Nanobody variants against the ribonuclease P protein component

The target is the ribonuclease P protein component from Alphaproteobacteria: MPGFVLQLRPRHDGEAGMRVGFTVTKKIGNAVVRNRMKRRLRALARDLLPAHGLPGADHVLIGRSGGIERDYQALTAELVKALGRARRACQDA

The starting nanobody, numbered sequentially rather than by an antibody scheme: QLQLVESGGGLVQAGGSMRLSCAASRNSDWYPMGWHRQAPGKQRELVAKIWGDWAGYADSVKGRFTISRDNTKNTVYLQMNSLKVEDTAVYYCAAISVHTHARYWGQGTQVTVSS

Predicted complex (target, then binder):
Amino acid sequence: MPGFVLQLRPRHDGEAGMRVGFTVTKKIGNAVVRNRMKRRLRALARDLLPAHGLPGADHVLIGRSGGIERDYQALTAELVKALGRARRACQDA
Amino acid sequence: QLQLVESGGGLVQAGGSMRLSCAASRNSDWYPMGWHRQAPGKQRELVAKIWGDWAGYADSVKGRFTISRDNTKNTVYLQMNSLKVEDTAVYYCAAISVHTHARYWGQGTQVTVSS
């Protein structure tokens, strides 16, 4: 996905809640750019993980430069697709 | 990219035990990973898989095999107990990228169970 990388793994700690982290490195841009990217990733997670996330799992969104000015609805569609792929990846292992 | 190297195979008598290791070339704790095997003249089949702390097994090995992960060593293990002659196969480690769906295979390690 040009906007971000998704990392996802189940926990075995008995907790049902989803956890989410965000990584935006200095190579993305200056502090203004990085903070904006973080806000966009947080909004994506807030909007999509309740319905599309994996209960009891850790999720990390890693910002990429292609996501800085990418249309928000495109990022939304891409995260939904990535979450679907992630659930299937274990079956294909 | 991600390279996988299996080790620990060899010859063992029926009823014996063996542990296989799969070392990853970099941090692999976010990857769904698994063990597959291929006996002579048969198709490759899934044996066990692990994703985070979740593990799953083929019916033919449940109760006898255990998959585990040591994230400090980037290594996945397959503990094989109560081995049978029909467990004789080349065992392959596999990993899949959650993000790209790319699949990676090791070169395999031979396990031979003699009666």

All structures and outcomes here are computed predictions, and none has been checked by experiment.

G52Q, in the binder's CDR2, is predicted to be deleterious. Gly52 lies just within reach of target Arg9 and Pro10, and with glutamine there the binder has no reliable placement. Glycine has no side chain, so the loop may need its small size or its backbone freedom. The starting design remains the running best.

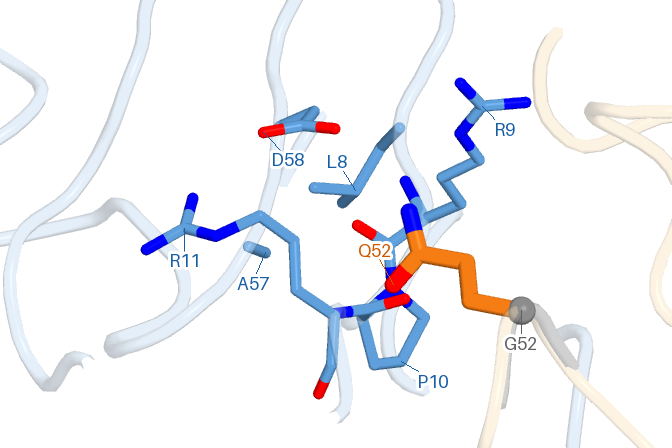
G52Q beside target Arg9, Pro10 and Arg11, with the old residue gray, the new side chain orange and the target's residues blue. The close-ups each come from a single predicted structure, whose polar contacts are dashed; a bond that most other predictions lack is treated as absent in the text.

W54I, also in CDR2, is predicted to boost binding. Trp54 rests against target Cys90, whereas the smaller Ile54 only grazes target Pro55 and Gly56. Elsewhere, binder Asp29 meets target His12, binder Lys49 hydrogen-bonds to the backbone of target Gln91, and binder Trp51 reaches target Ala57, while binder Trp30 leaves target Gln7, Asp58 and Val60. The gain may come from neighbours settling differently once the bulky ring is gone. This variant becomes the running best.

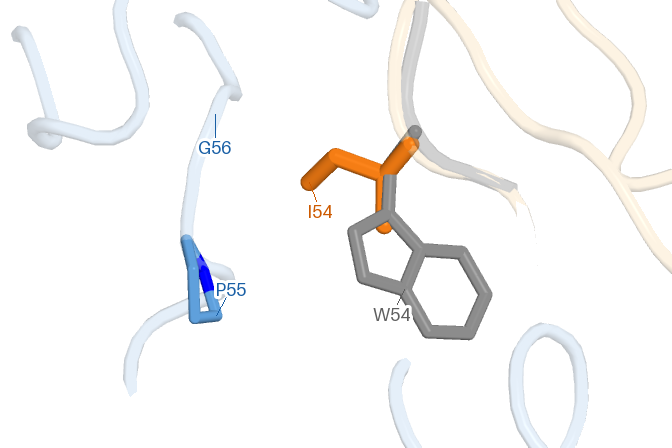
W54I near target Pro55 and Gly56.

With D53Y/H99W, predicted affinity is lower. In the running best, binder Asp53 hydrogen-bonds to the backbone of target Gly14. His99, in CDR3, bonds to the backbone of target Leu8 and uses its own backbone to bond to target Arg85. The variant gives no dependable pose. Large aromatic rings may fit these polar contacts poorly, though either swap could be responsible, and neither is kept.

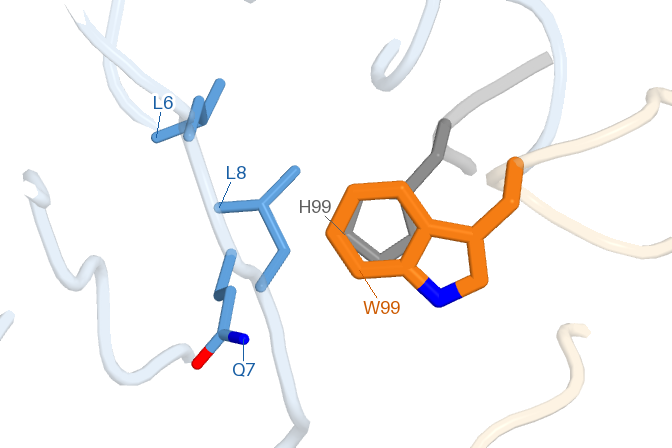
H99W beside target Leu6, Gln7 and Leu8.

H101G, in CDR3, is predicted to diminish binding. His101 lies against Arg85, Arg88 and Ala89 of the target's C-terminal helix and hydrogen-bonds to target Asp92, while glycine only brushes Arg85. The binder shifts: its Trp30 returns to target Gln7, Asp58 and Val60, its Asp29 leaves target His12, and its Pro32 leaves target Ala89 and Cys90. The cost in this background may owe as much to that shift as to the missing ring. The running best stands.

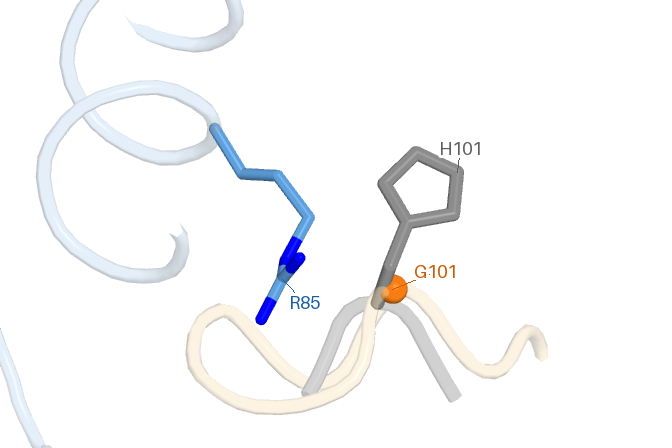
H101G next to target Arg85.

G52E is predicted to be strongly deleterious and is dropped. Binder Gly52 sits at the edge of target Pro10 and Arg11, and the glutamate variant cannot be placed with confidence. An acid might seem suited to a nearby arginine, but any attraction appears to be outweighed by the difficulty of fitting a side chain here.

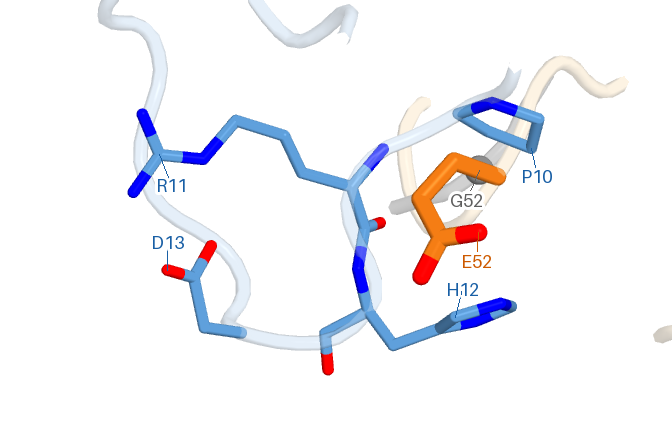
G52E alongside target Pro10, Arg11, His12 and Asp13.

Predicted affinity is far lower for W51V/I54M, so the running best is unchanged. Binder Trp51 spreads across target Arg9, Pro10, Leu54, Ala57 and Cys90, while binder Ile54 hardly engages the target. No trustworthy pose emerges for the variant. Valine is too small to cover the largely nonpolar patch under the indole, which makes it the likelier cause, although the pair does not isolate it.

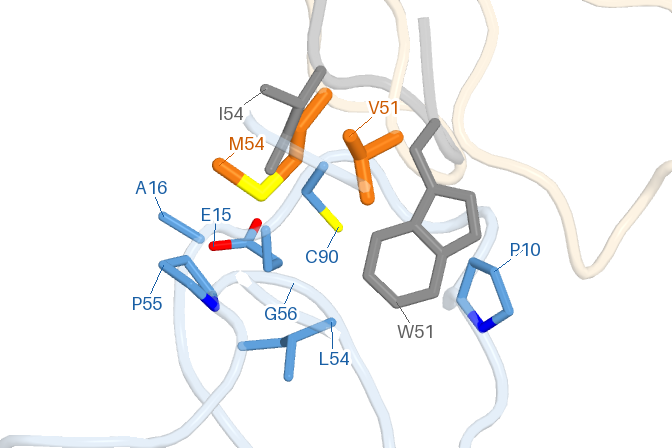
W51V/I54M among target Pro10, Leu54, Pro55, Gly56 and Cys90.

D29L/V98Y is predicted to diminish binding sharply. Asp29 in CDR1 touches target His12, and Val98 in CDR3 fits against target Leu8 and Ala86. After the swaps, the binder's position is uncertain. Tyrosine may be too large for the space between the target's strand and helix, and leucine removes a polar partner for the histidine. The two effects cannot be separated, and both swaps are discarded.

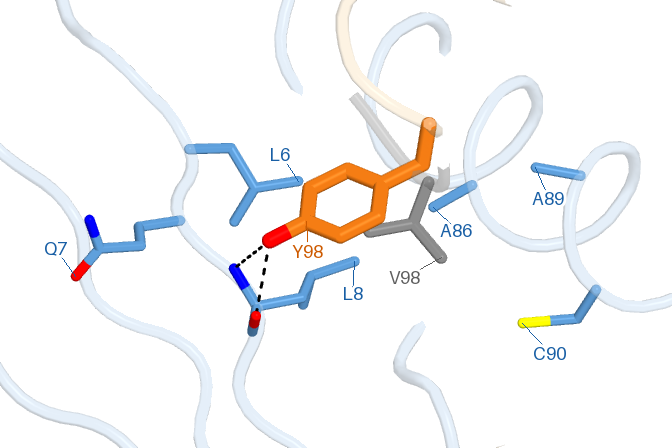
V98Y near target Leu8, Ala86, Ala89 and Cys90.

T100D, in CDR3, is predicted to be highly deleterious and is not kept. Thr100 makes only glancing contact with target Arg85, and the aspartate variant has no reliable pose. The contacts do not explain so large a loss, especially with a positive charge nearby.

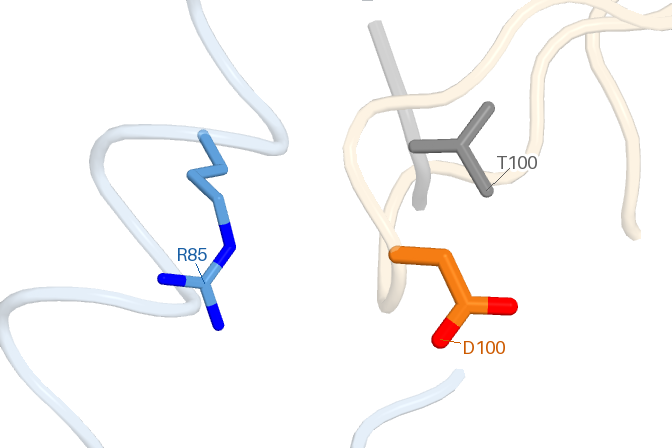
T100D next to target Arg85.

P32A, in CDR1, is predicted to be beneficial. Pro32 contacts target Ala89 and Cys90, and alanine keeps only Cys90. However, binder Asp29 now reaches target Pro10, binder Trp51 adds target Leu8, and Asn71 of the binder's framework hydrogen-bonds to target His12. Removing the rigid proline ring may let the binder sit better along this stretch of the target. P32A joins W54I in the running best.

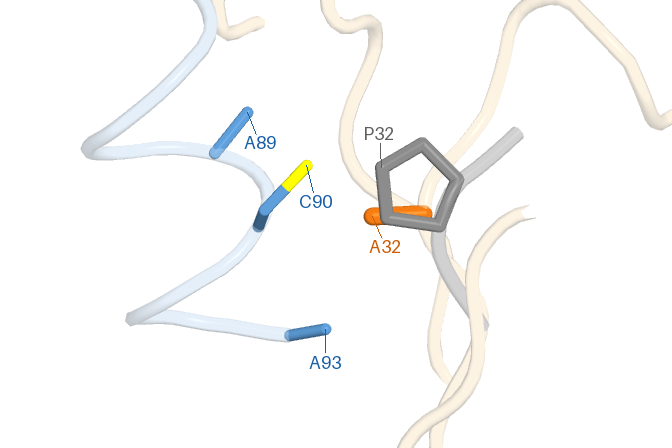
P32A facing target Ala89, Cys90 and Ala93.

For H99N/R103D, predicted affinity is much lower. Binder His99 links target Leu8 and Arg85 through hydrogen bonds, and binder Arg103 bonds to the backbone of target Asp92. The variant finds no convincing placement. Asparagine has a shorter reach than histidine, and aspartate replaces a hydrogen-bond donor with a negative charge near an acidic target residue. Either could account for the loss, and neither is carried forward.

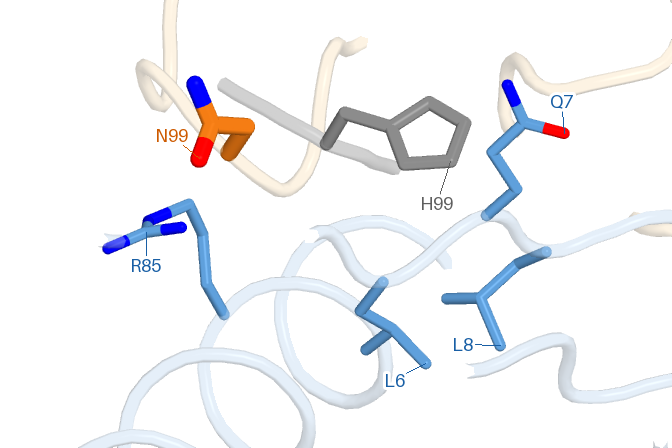
H99N with target Leu6, Gln7, Leu8 and Arg85.

G52S is predicted to diminish binding greatly, leaving the running best as it is. Binder Gly52 only skims target Pro10, yet serine there leaves the pose unresolved. That so small a side chain is this costly suggests a very tight space or a backbone shape that favors glycine.

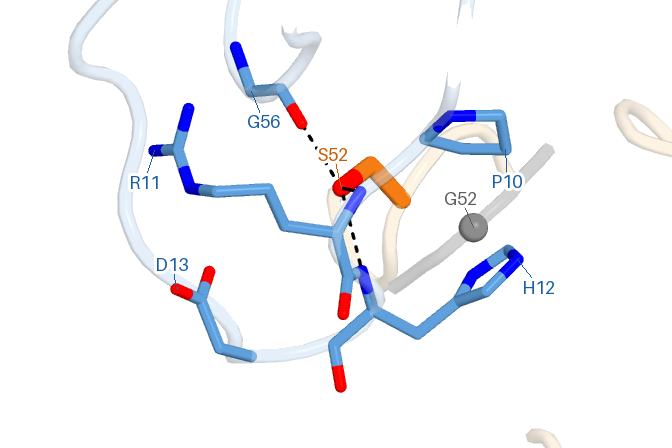
G52S near target Pro10, Arg11, His12 and Gly56.

I96V/H101G, both in CDR3, is predicted to boost binding greatly. Ile96 contacts target Ala89, Asp92 and Ala93, and the shorter valine keeps just Ala89. Gly101 gives up the histidine's packing along the target helix and its bond to Asp92. In exchange, binder His99 packs against target Leu8, binder Arg103 adds a bond to the backbone of target Ala93, and binder Lys49 moves its packing from target Ala93 to Gln91. Less bulk may let CDR3 seat more closely. H101G alone is deleterious in the earlier prediction, but both Val96 and Ala32 are new since then, so no single swap can take the credit. Both swaps enter the running best.

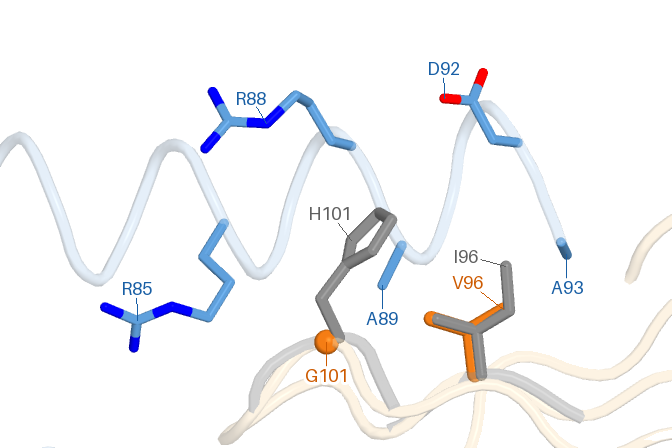
I96V/H101G along target Arg85, Arg88, Ala89, Asp92 and Ala93.

D53N is predicted to be neutral. The hydrogen bond from binder Asp53 to the backbone of target Gly14 disappears, and asparagine sits loosely by target Arg11, His12 and Gly14. Neither that bond nor the negative charge seems essential. The running best keeps Asp53.

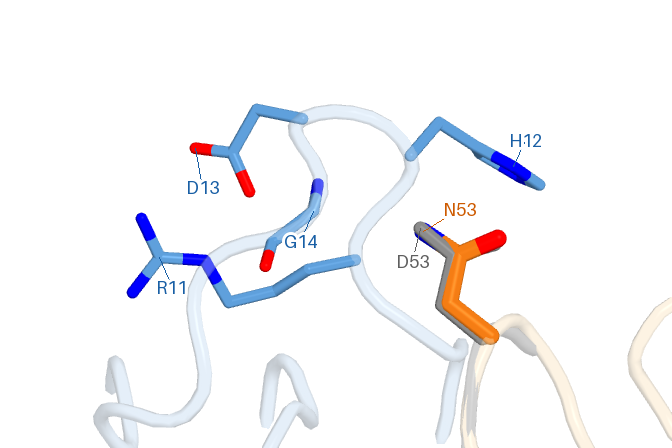
D53N beside the target loop from Arg11 to Gly14.

D29S/A32P lowers predicted affinity and is set aside. Binder Asp29 leans on target Pro10 and hydrogen-bonds to target His12, while serine keeps only a faint contact with Pro10. The restored proline regains target Ala89, and binder Trp30 picks up target Pro10, but binder Trp51 loses target Leu8 and binder Asn71 loses target His12. These last two losses undo gains seen with P32A, which points to the proline, though the serine may contribute too.

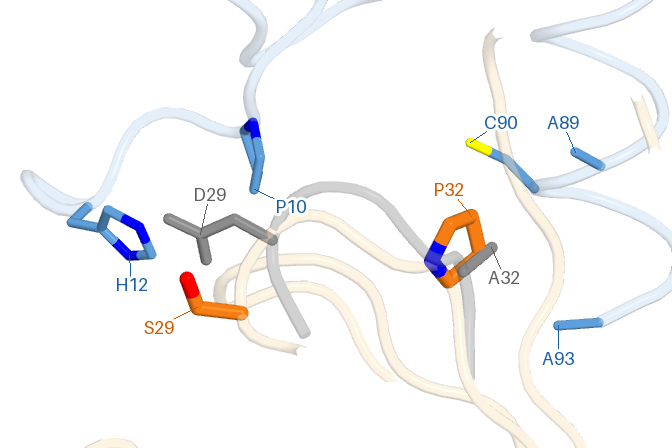
D29S/A32P with target Pro10, His12, Ala89 and Cys90.

S28I/D53S leaves predicted binding about the same. Binder position 28 has no lasting contact with the target as either serine or isoleucine. Binder Ser53 lacks the aspartate's bond to target Gly14, and the binder also loses the packing of Lys49 on target Gln91 and the bond from Asn71 to target His12. These contacts appear dispensable here. The running best does not change.

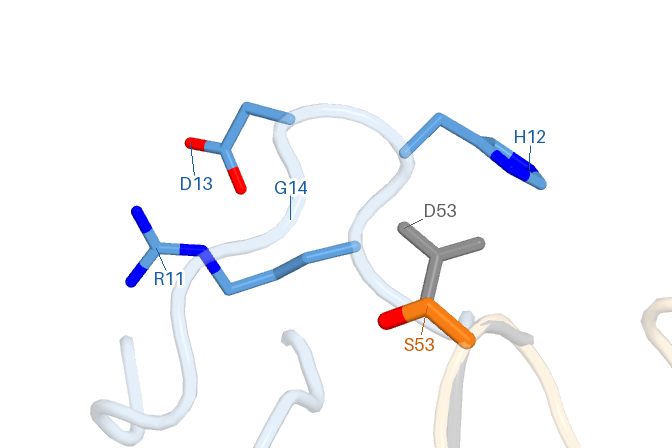
D53S by target Arg11, His12, Asp13 and Gly14.

K49R/T100S is predicted to be neutral and is not adopted. Binder Arg49 still lies against target Gln91, but bonds to the backbone of target Cys90 where lysine bonds to that of Gln91. Binder Ser100 grazes target Arg85 as threonine does, and binder Asn71 loses its bond to target His12. Both swaps preserve the side chain's chemistry, which plausibly explains the tolerance.

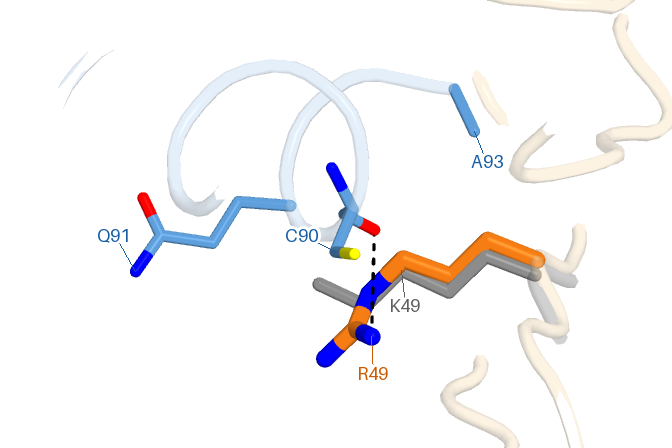
K49R near target Cys90, Gln91 and Ala93.

Predicted affinity falls steeply with G52M/H99S, and the running best stands. Binder Gly52 is just in touch with target Pro10, while binder His99 rests on target Gln7 and Leu8 and bonds to Leu8 and Arg85. The variant cannot be positioned reliably. The result fits the other swaps of Gly52, but losing the histidine ring may add to it.

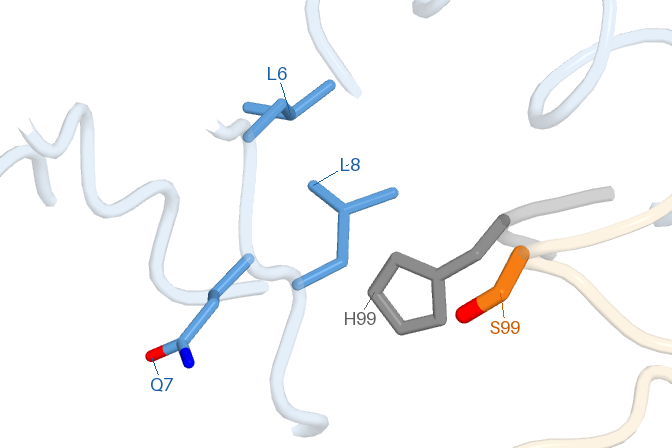
H99S facing target Leu6, Gln7 and Leu8.

G52W is predicted to be strongly deleterious. The tryptophan does find a place against target Arg9 and Pro10, where glycine makes minimal contact, and binder Lys49 and Val98 gain target Ala93 and Ala89, respectively. However, binder Asp29 loses target Pro10 and His12, and binder Asp53 loses its bond to target Gly14. The ring seems to make its contacts at the expense of the surrounding fit, and the swap is not kept.

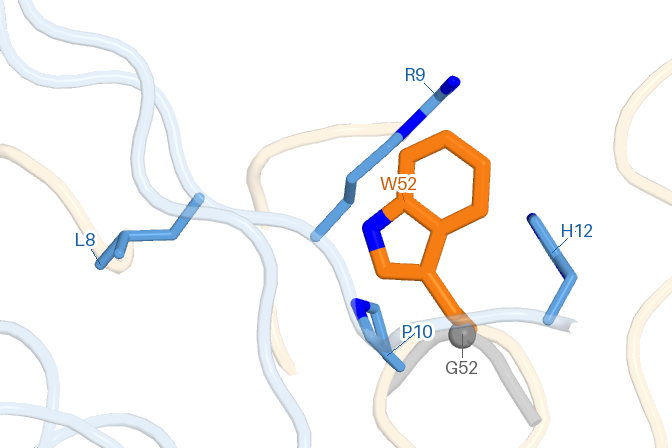
G52W against target Leu8, Arg9, Pro10 and His12.

The best design overall carries P32A/W54I/I96V/H101G. Its predicted affinity is far higher than that of the start, and its interface is modelled with confidence.

Its sequence: QLQLVESGGGLVQAGGSMRLSCAASRNSDWYAMGWHRQAPGKQRELVAKIWGDIAGYADSVKGRFTISRDNTKNTVYLQMNSLKVEDTAVYYCAAVSVHTGARYWGQGTQVTVSS

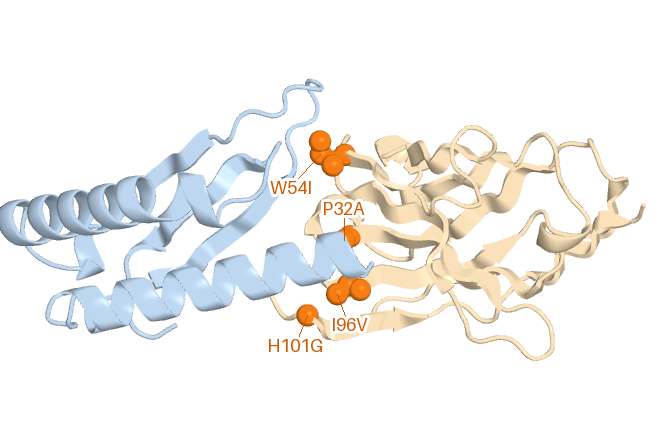
The whole final complex, with the target pale blue, the binder pale orange and the side chains that differ from the start as orange spheres.

The predictions favor a binder that spans the target's Gln7 to His12 stretch and its C-terminal helix. At the centre, they favor a broad aromatic side chain at binder position 51, where tryptophan covers target Leu8, Arg9, Pro10, Leu54, Ala57 and Cys90. Compact nonpolar residues suit the helix face, with binder Ala32 on target Cys90, Val96 on target Ala89, and Val98 between target Leu8 and Ala86. Binder His99 ties the strand to the helix, although the evidence for it, Trp51 and Val98 comes only from contacts and paired swaps.

Around this core, the favored design offers hydrogen-bond donors to the target backbone from Gln91 to Ala93, through binder His36, Lys49 and Arg103, and arginine also appears acceptable at 49. The binder's polar Asp29, Arg69 and Asn71 engage target His12. Binder position 53 tolerates small polar residues, isoleucine is preferred to tryptophan at 54, and glycine at 101 is favored only in the company of Val96 and Ala32.

The predictions weigh most consistently against replacing binder Gly52. They also disfavor proline at 32 and aspartate at 100 and, less certainly because the swaps come in pairs, a small residue at 51, a bulky one at 98, replacements of Asp29 or His99, and an acid at 103.